# A nanobody against a DUF3224 domain-containing protein

Target, a DUF3224 domain-containing protein from the PVC group: MRLTIEAEVTLTGVFMEKDQIILNYEGEIGKYGHVFFNHKLTPSDSQETKGSFTGFARTVLNDGGSIQGTLSGVWKRSGPNFRIHSLDDAIGIEDQNYVEITVDIITKNGSLKLFNLYEHW

Starting nanobody: DVQLVESGGGLVQAGGSLRVSCAASGRTSRLNAMGWFRQAPGKEREFVAAIMTIAGRTYYADSVKGRFTISRDSAKNTVYLQMNSLKPEDTAVYYCAAGDPMQTSYIGRPEEYEYWGQGTQVTVSS

The site spans target strand residues 4–8 and 28–34, with nearby loops and both chain ends. Numbering is sequential along each chain, not by an antibody scheme. All structures and outcomes here are computed, with no binding measured. Mutations are always in the binder, and each design is made from and compared with the parent, the best design so far.

## CDR2 and its neighbouring loops

Is the p.Ala55Tyr + p.Arg57Ile + p.Gln103Glu design predicted to bind more strongly?

Prediction: No, it appears to bind far more weakly, and cannot be placed reliably. Isoleucine cannot keep CDR2 Arg57's salt bridge to target Glu28, and Glu103 in CDR3 may repel target Glu6. Tyrosine could crowd the spot where Ala55's backbone hydrogen-bonds to target Lys31 and Asn62.

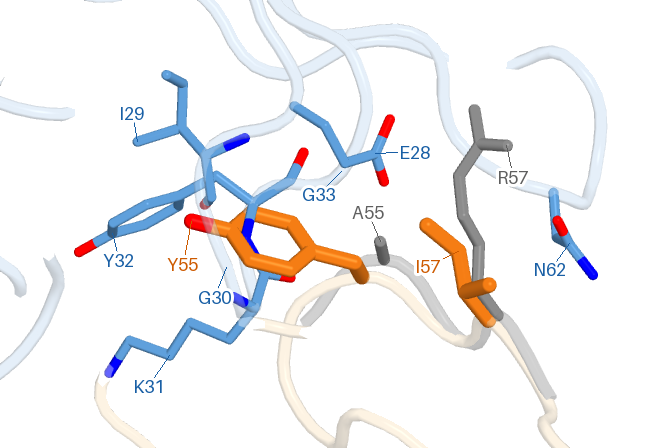
p.Ala55Tyr + p.Arg57Ile overlaid on the parent's pose near target Glu28, Lys31 and Asn62, with old side chains gray, new ones orange and target residues blue. Only one of the repeated predictions is pictured each time, with dashes for its possible hydrogen bonds; the text follows the consensus of the predictions, so the two can differ.

Is binding lost with p.Asn32Asp + p.Arg57Tyr + p.Met102Val?

Prediction: No, the model suggests a gain. Tyr57 trades the salt bridge for broad contact with target Glu28, Gly33, His34 and Val60–Asn62, hydrogen-bonding to the His34 and Val60 backbones. In CDR1, Asp32 swaps a hydrogen bond to target Thr4's backbone for a salt bridge with target Lys31. Val102 keeps methionine's backbone bond to target Glu6. No single mutation can be credited, and all three enter the parent.

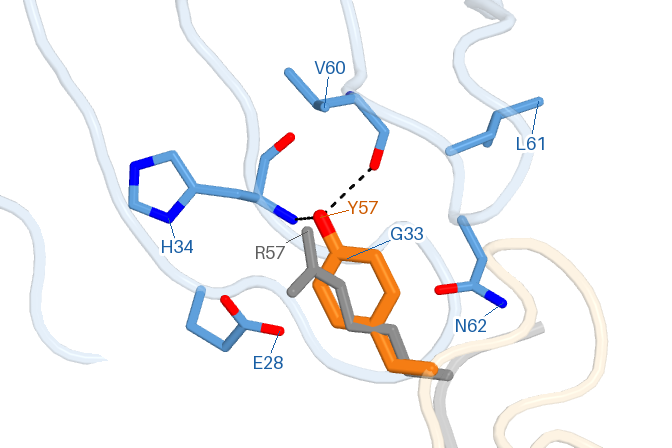
p.Arg57Tyr beside target Glu28, His34 and Val60.

## Around the target's first strand and central patch

Would you expect p.Ser29Gln + p.Pro101Lys + p.Gln103Tyr to help the binder engage?

Prediction: No, it should greatly hinder engagement, and no dependable pose emerges. In the parent, Ser29 and Pro101 only graze the target, while Gln103 hydrogen-bonds to target Glu6. Losing proline's rigidity might unsettle CDR3.

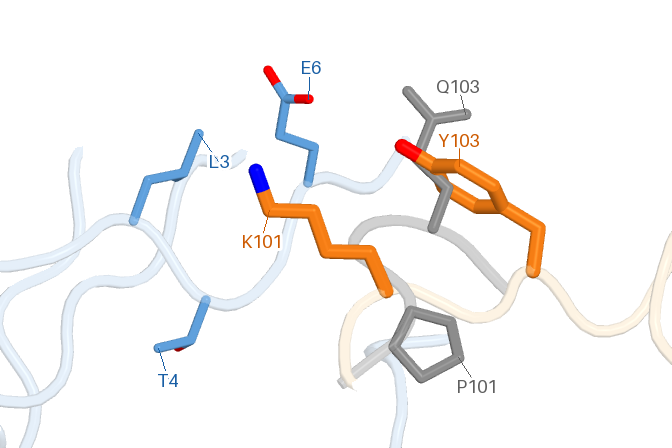
p.Gln103Tyr + p.Pro101Lys beside target Leu3, Thr4 and Glu6.

Could p.Asp32Tyr + p.Pro101Ser give a tighter hold?

Prediction: No, a much looser hold is expected, with the placement uncertain. Tyrosine lacks the charge that pairs Asp32 with target Lys31, and serine may make CDR3 more flexible.

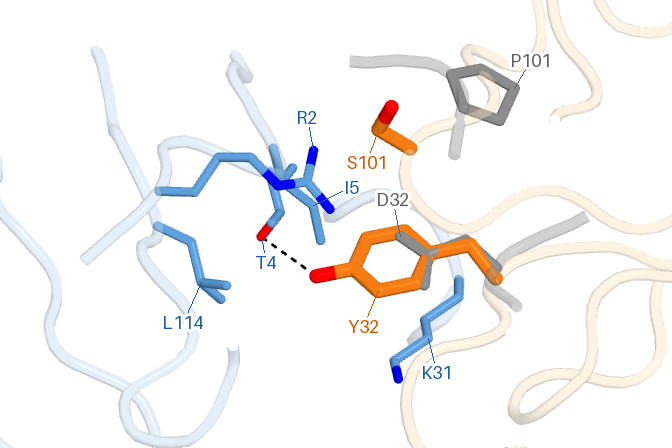
p.Asp32Tyr + p.Pro101Ser near target Arg2, Thr4 and Lys31.

How does p.Arg30Lys + p.Asp32Ile + p.Tyr57Thr compare with the parent?

Prediction: It probably underperforms by a wide margin, and its pose is unresolved. Threonine is likely too short to cover Tyr57's patch, and isoleucine cannot form Asp32's salt bridge. The hydrogen bond from Arg30 in CDR1 to target Tyr118's backbone may also change.

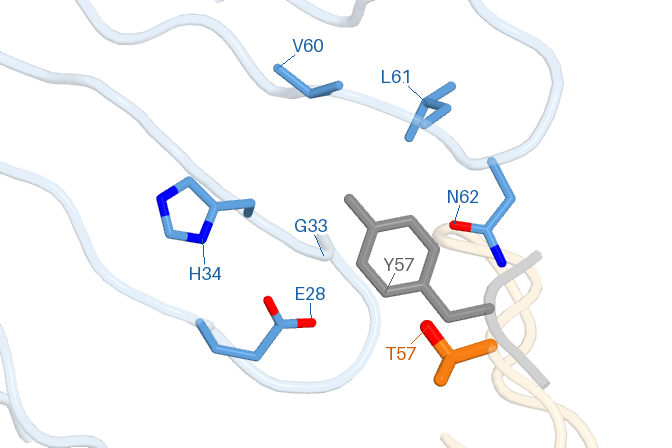
p.Tyr57Thr beside target Gly33, His34 and Val60.

Is binding diminished with p.Tyr57Arg + p.Asp100Ser + p.Pro101Ser?

Prediction: Yes, modelled binding is diminished. Arg57 recovers the salt bridge to target Glu28 but gives up the ring's broad contact. Both serines hydrogen-bond to target Arg2, replacing Asp100's salt bridge, and Val102 leaves target Leu3 and Ile5. Small gains at binder Ser29 and Thr104 apparently fail to compensate.

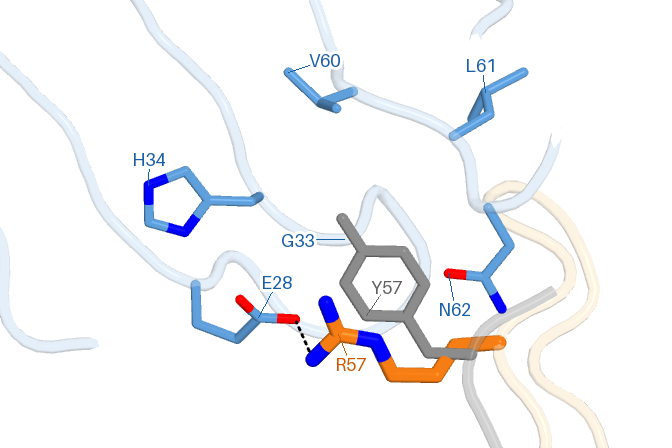
p.Tyr57Arg beside target Glu28, His34 and Val60.

Is the p.Asp32Gly + p.Ala55Leu + p.Val102Ile design predicted to bind more strongly?

Prediction: No, it appears far weaker and lacks a trustworthy pose. Glycine removes the partner for target Lys31. The larger side chains might disturb the close backbone bonds made by Ala55 and Val102, although position 102 previously accommodated methionine.

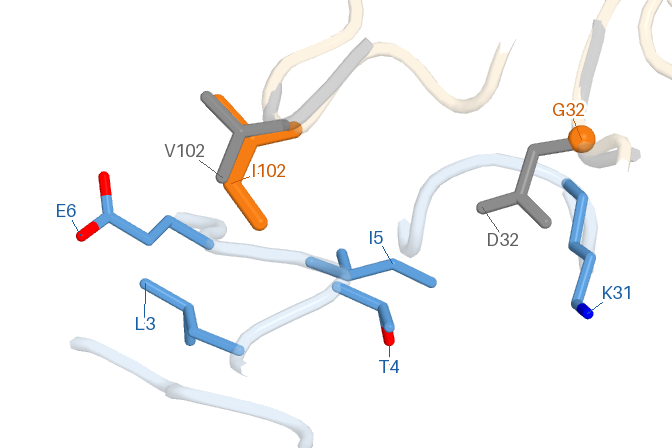
p.Val102Ile + p.Asp32Gly overlaid on the parent's pose near target Ile5, Glu6 and Lys31.

Is binding lost with p.Arg30Asn + p.Tyr57Arg + p.Tyr59Trp?

Prediction: Yes, predicted binding declines sharply, leaving the placement unclear. Tyr57's ring is gone again, and asparagine may not reach target Tyr118 as Arg30 does. Tryptophan adds bulk where CDR2 Tyr59 only brushes target Glu28.

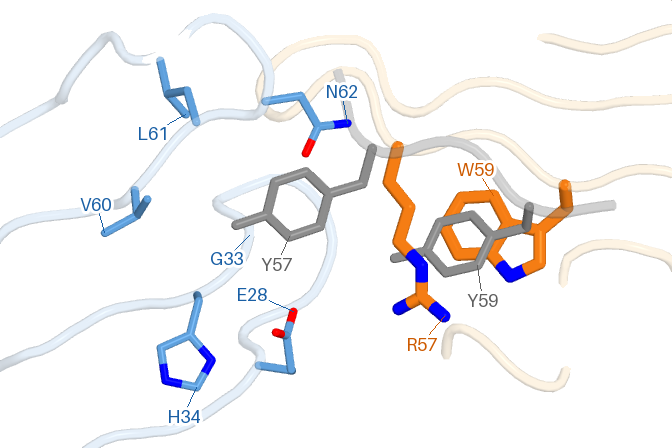
p.Tyr57Arg + p.Tyr59Trp near target Glu28, His34 and Val60.

## CDR3 and the target's charged residues

Would you expect p.Asp100Arg + p.Gln103Arg to help the binder engage?

Prediction: Yes, it should help greatly. Arg103 replaces glutamine's hydrogen bond with salt bridges to target Glu6 and Glu8. Arg100 abandons the pairing with target Arg2, now a nearby like charge, and bridges to target Glu119. Binder Thr104 gains a hydrogen bond to target Gly30's backbone. Long, positive side chains seem to suit these acidic surroundings, and the pair joins the parent with shared credit.

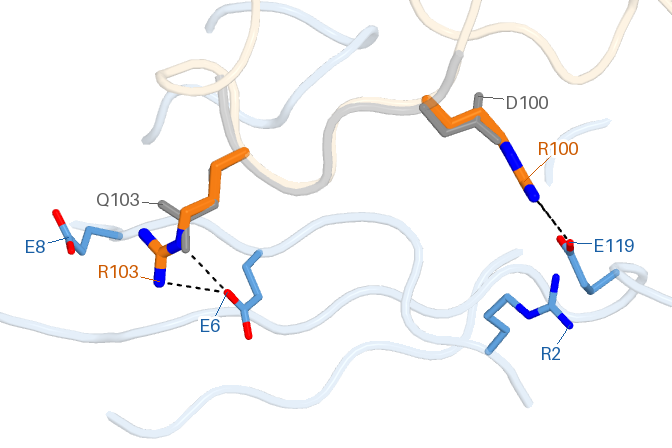
p.Gln103Arg + p.Asp100Arg beside target Arg2, Glu6, Glu8 and Glu119.

Could p.Tyr57Ile + p.Arg103Tyr give a tighter hold?

Prediction: No, the computed hold is much looser. Ile57 touches only target Gly33. Tyr103 hydrogen-bonds to target Glu6 but cannot form salt bridges, and Thr104 loses target Glu28 and Gly30.

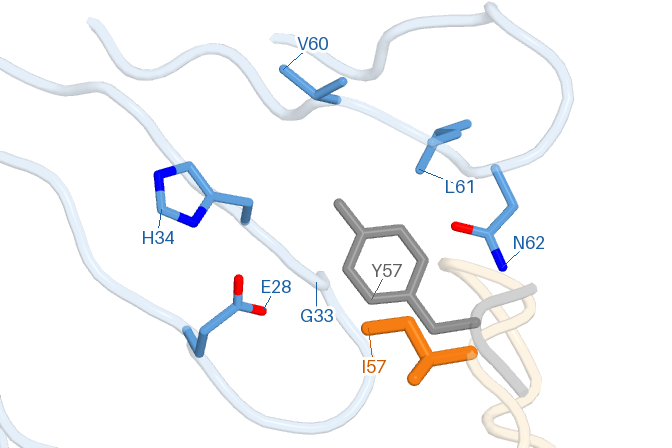
p.Tyr57Ile beside target Gly33, His34 and Val60.

How does p.Asp32Asn + p.Arg100Asp + p.Val102Glu compare with the parent?

Prediction: It probably falls far short. Asn32 meets target Lys31 without a salt bridge, and Asp100 returns from target Glu119 to Arg2. Glu102 keeps its backbone bond but loses valine's contact with target Leu3 and Ile5, and brings negative charge close to target Glu6.

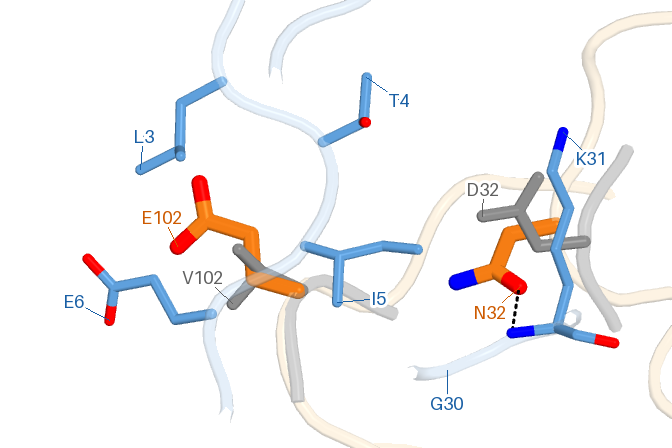
p.Val102Glu + p.Asp32Asn near target Leu3, Ile5, Glu6 and Lys31.

## CDR1 and CDR2, from target Lys31 to the C-terminal tail

Is binding diminished with p.Asp32His + p.Thr53Asp + p.Gly56Ser?

Prediction: Yes, it is expected to be diminished. His32 rests against target Lys31 without the salt bridge. In CDR2, Ser56 loses glycine's backbone hydrogen bond to target Asn62, perhaps because this turn needs glycine's flexibility. Position 53 stays peripheral.

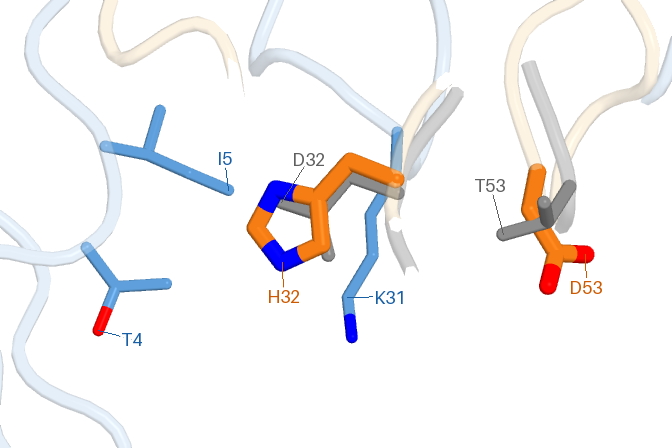
p.Asp32His + p.Thr53Asp near target Thr4, Ile5 and Lys31.

Is the p.Arg30Pro + p.Tyr59Trp design predicted to bind more strongly?

Prediction: No, it appears to bind more weakly. In this parent, Arg30 hydrogen-bonds to the backbones of target Tyr118 and Glu119 and forms a salt bridge with the latter. Neither Pro30 nor Trp59 makes lasting contact, and Tyr57 loses its bond to target His34.

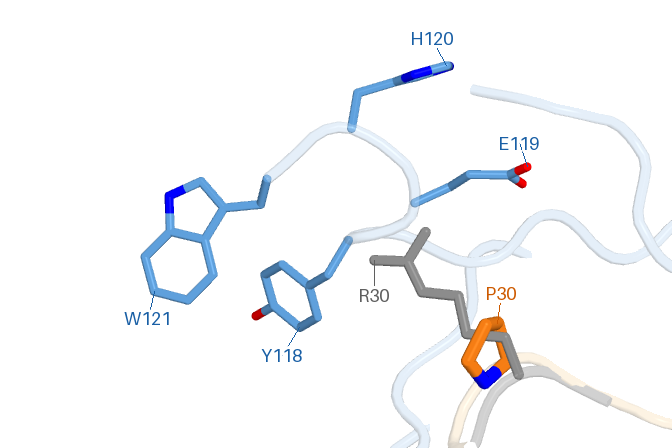
p.Arg30Pro near target Tyr118, Glu119 and His120.

Is binding lost with p.Arg30Tyr + p.Asp32Trp + p.Ile54Trp?

Prediction: Yes, modelled binding declines. Tyr30 lies against target His120 and Trp32 against target Thr4 and Lys31, but both positions lose their salt bridges. In CDR2, Trp54 keeps isoleucine's contact with target Lys31 while exchanging target Tyr32 for Ile93.

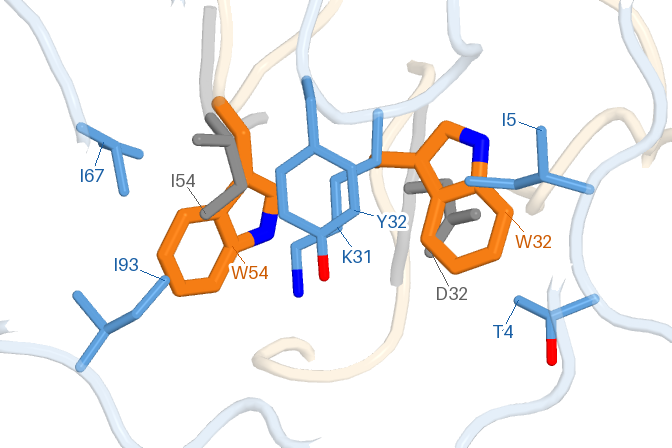
p.Ile54Trp + p.Asp32Trp near target Lys31, Tyr32 and Ile93.

Would you expect p.Arg30Trp + p.Asp32Tyr to help the binder engage?

Prediction: No, it should hinder engagement. Trp30 covers target Asn116, Tyr118 and Glu119, and binder Tyr32 reaches target Thr4, Ile5 and Lys31. The added surface seems a poor substitute for the lost salt bridges and hydrogen bonds.

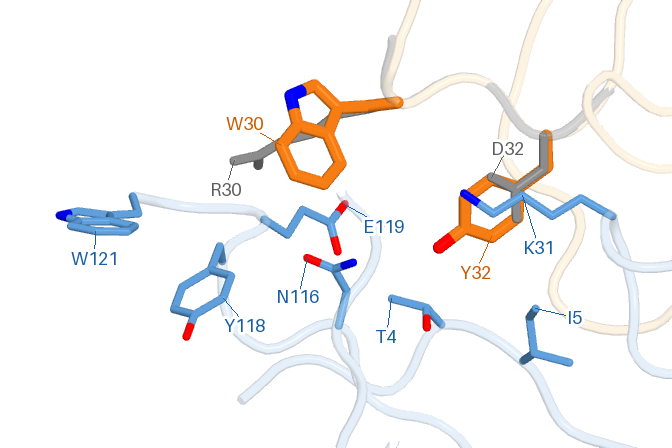
p.Arg30Trp + p.Asp32Tyr near target Lys31, Tyr118 and Glu119.

## The CDR2 tip and its flanking contacts

Could p.Ala55Leu + p.Pro101Tyr give a tighter hold?

Prediction: No, a far looser hold is expected, without a credible pose. Ala55 nestles against target Tyr32, where leucine may not fit. Pro101 hardly contacts the target, so any cost there may come from loop shape or added bulk.

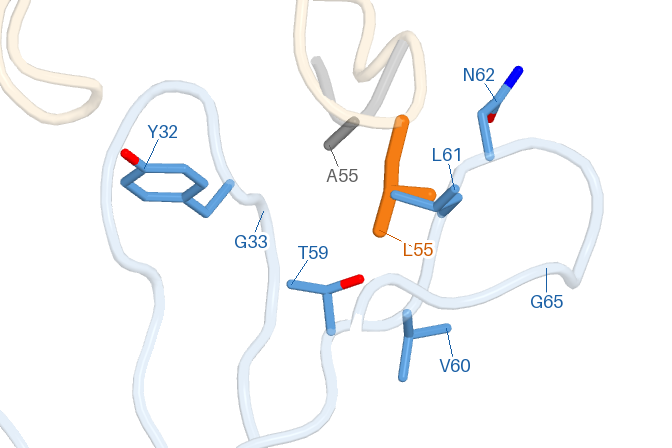
p.Ala55Leu overlaid on the parent's pose near target Tyr32, Leu61 and Asn62.

How does p.Arg30Lys + p.Tyr57Phe compare with the parent?

Prediction: It probably underperforms. Lys30 keeps the hydrogen bonds to the target backbone but loses the salt bridge to target Glu119. Phe57 still meets target Gly33, Leu61 and Asn62 but, lacking the hydroxyl, makes no bonds to His34 or Val60. Either conservative change could be responsible.

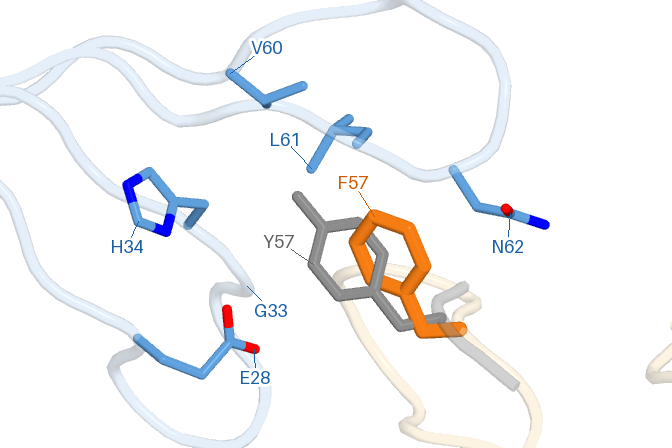
p.Tyr57Phe beside target Gly33, His34, Val60 and Asn62.

Is binding diminished with p.Tyr57Ile + p.Val102Tyr + p.Thr104Tyr?

Prediction: Yes, predicted binding is greatly diminished, and the pose is indeterminate. Isoleucine lacks Tyr57's ring and hydroxyl. The new CDR3 rings may crowd the places where Val102 meets target Leu3 and Ile5 and Thr104 meets target Glu28 and Gly30.

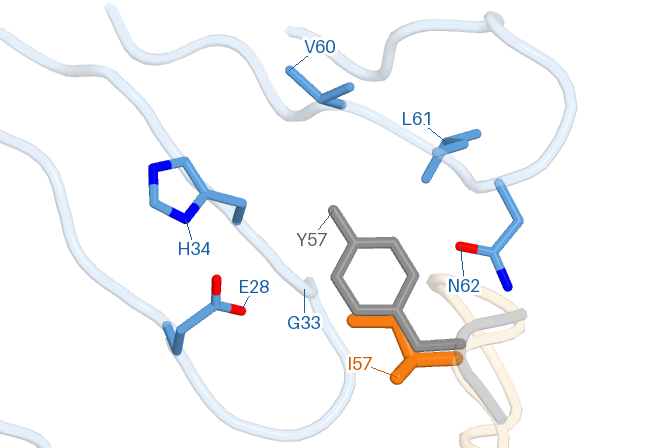
p.Tyr57Ile beside target Glu28, Gly33 and Val60.

## What this target wants

The best design carries p.Asn32Asp + p.Arg57Tyr + p.Asp100Arg + p.Met102Val + p.Gln103Arg. It is predicted to bind far better than the starting nanobody, with a confidently modelled interface.

Final sequence: DVQLVESGGGLVQAGGSLRVSCAASGRTSRLDAMGWFRQAPGKEREFVAAIMTIAGYTYYADSVKGRFTISRDSAKNTVYLQMNSLKPEDTAVYYCAAGRPVRTSYIGRPEEYEYWGQGTQVTVSS

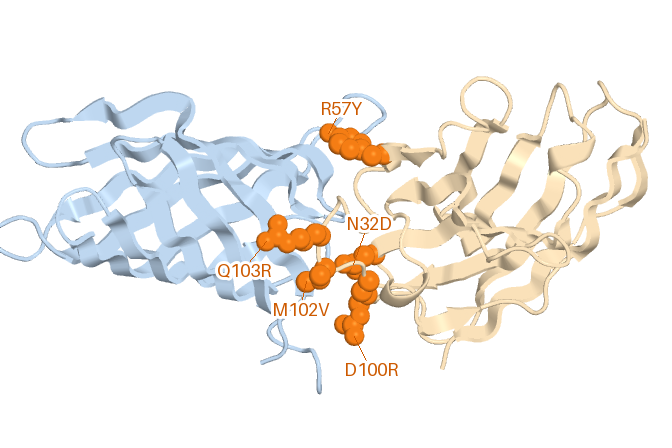
The final complex, with the target pale blue, the binder pale orange and side chains that differ from the start as orange spheres.

Mutations always came in groups, so preferences at single positions are inferences. The predictions favor matched charges: binder Arg30 and Arg100 toward target Glu119, Arg103 toward target Glu6 and Glu8, and Asp32 toward target Lys31.

In CDR2 they favor Tyr57, whose ring covers the patch around target Gly33 and whose hydroxyl can bond to the backbone. Met52 and Ile54 lie against target Lys31, while small Ala55 and Gly56 allow close backbone contact. In CDR3, nonpolar Val102 suits target Leu3 and Ile5, and compact, polar Thr104 fits beside target Gly30.

The predictions argue against acidic side chains near target Glu6, larger residues at binder position 55, replacing Pro101 or Tyr57, and trading the CDR1 salt bridges for aromatic bulk.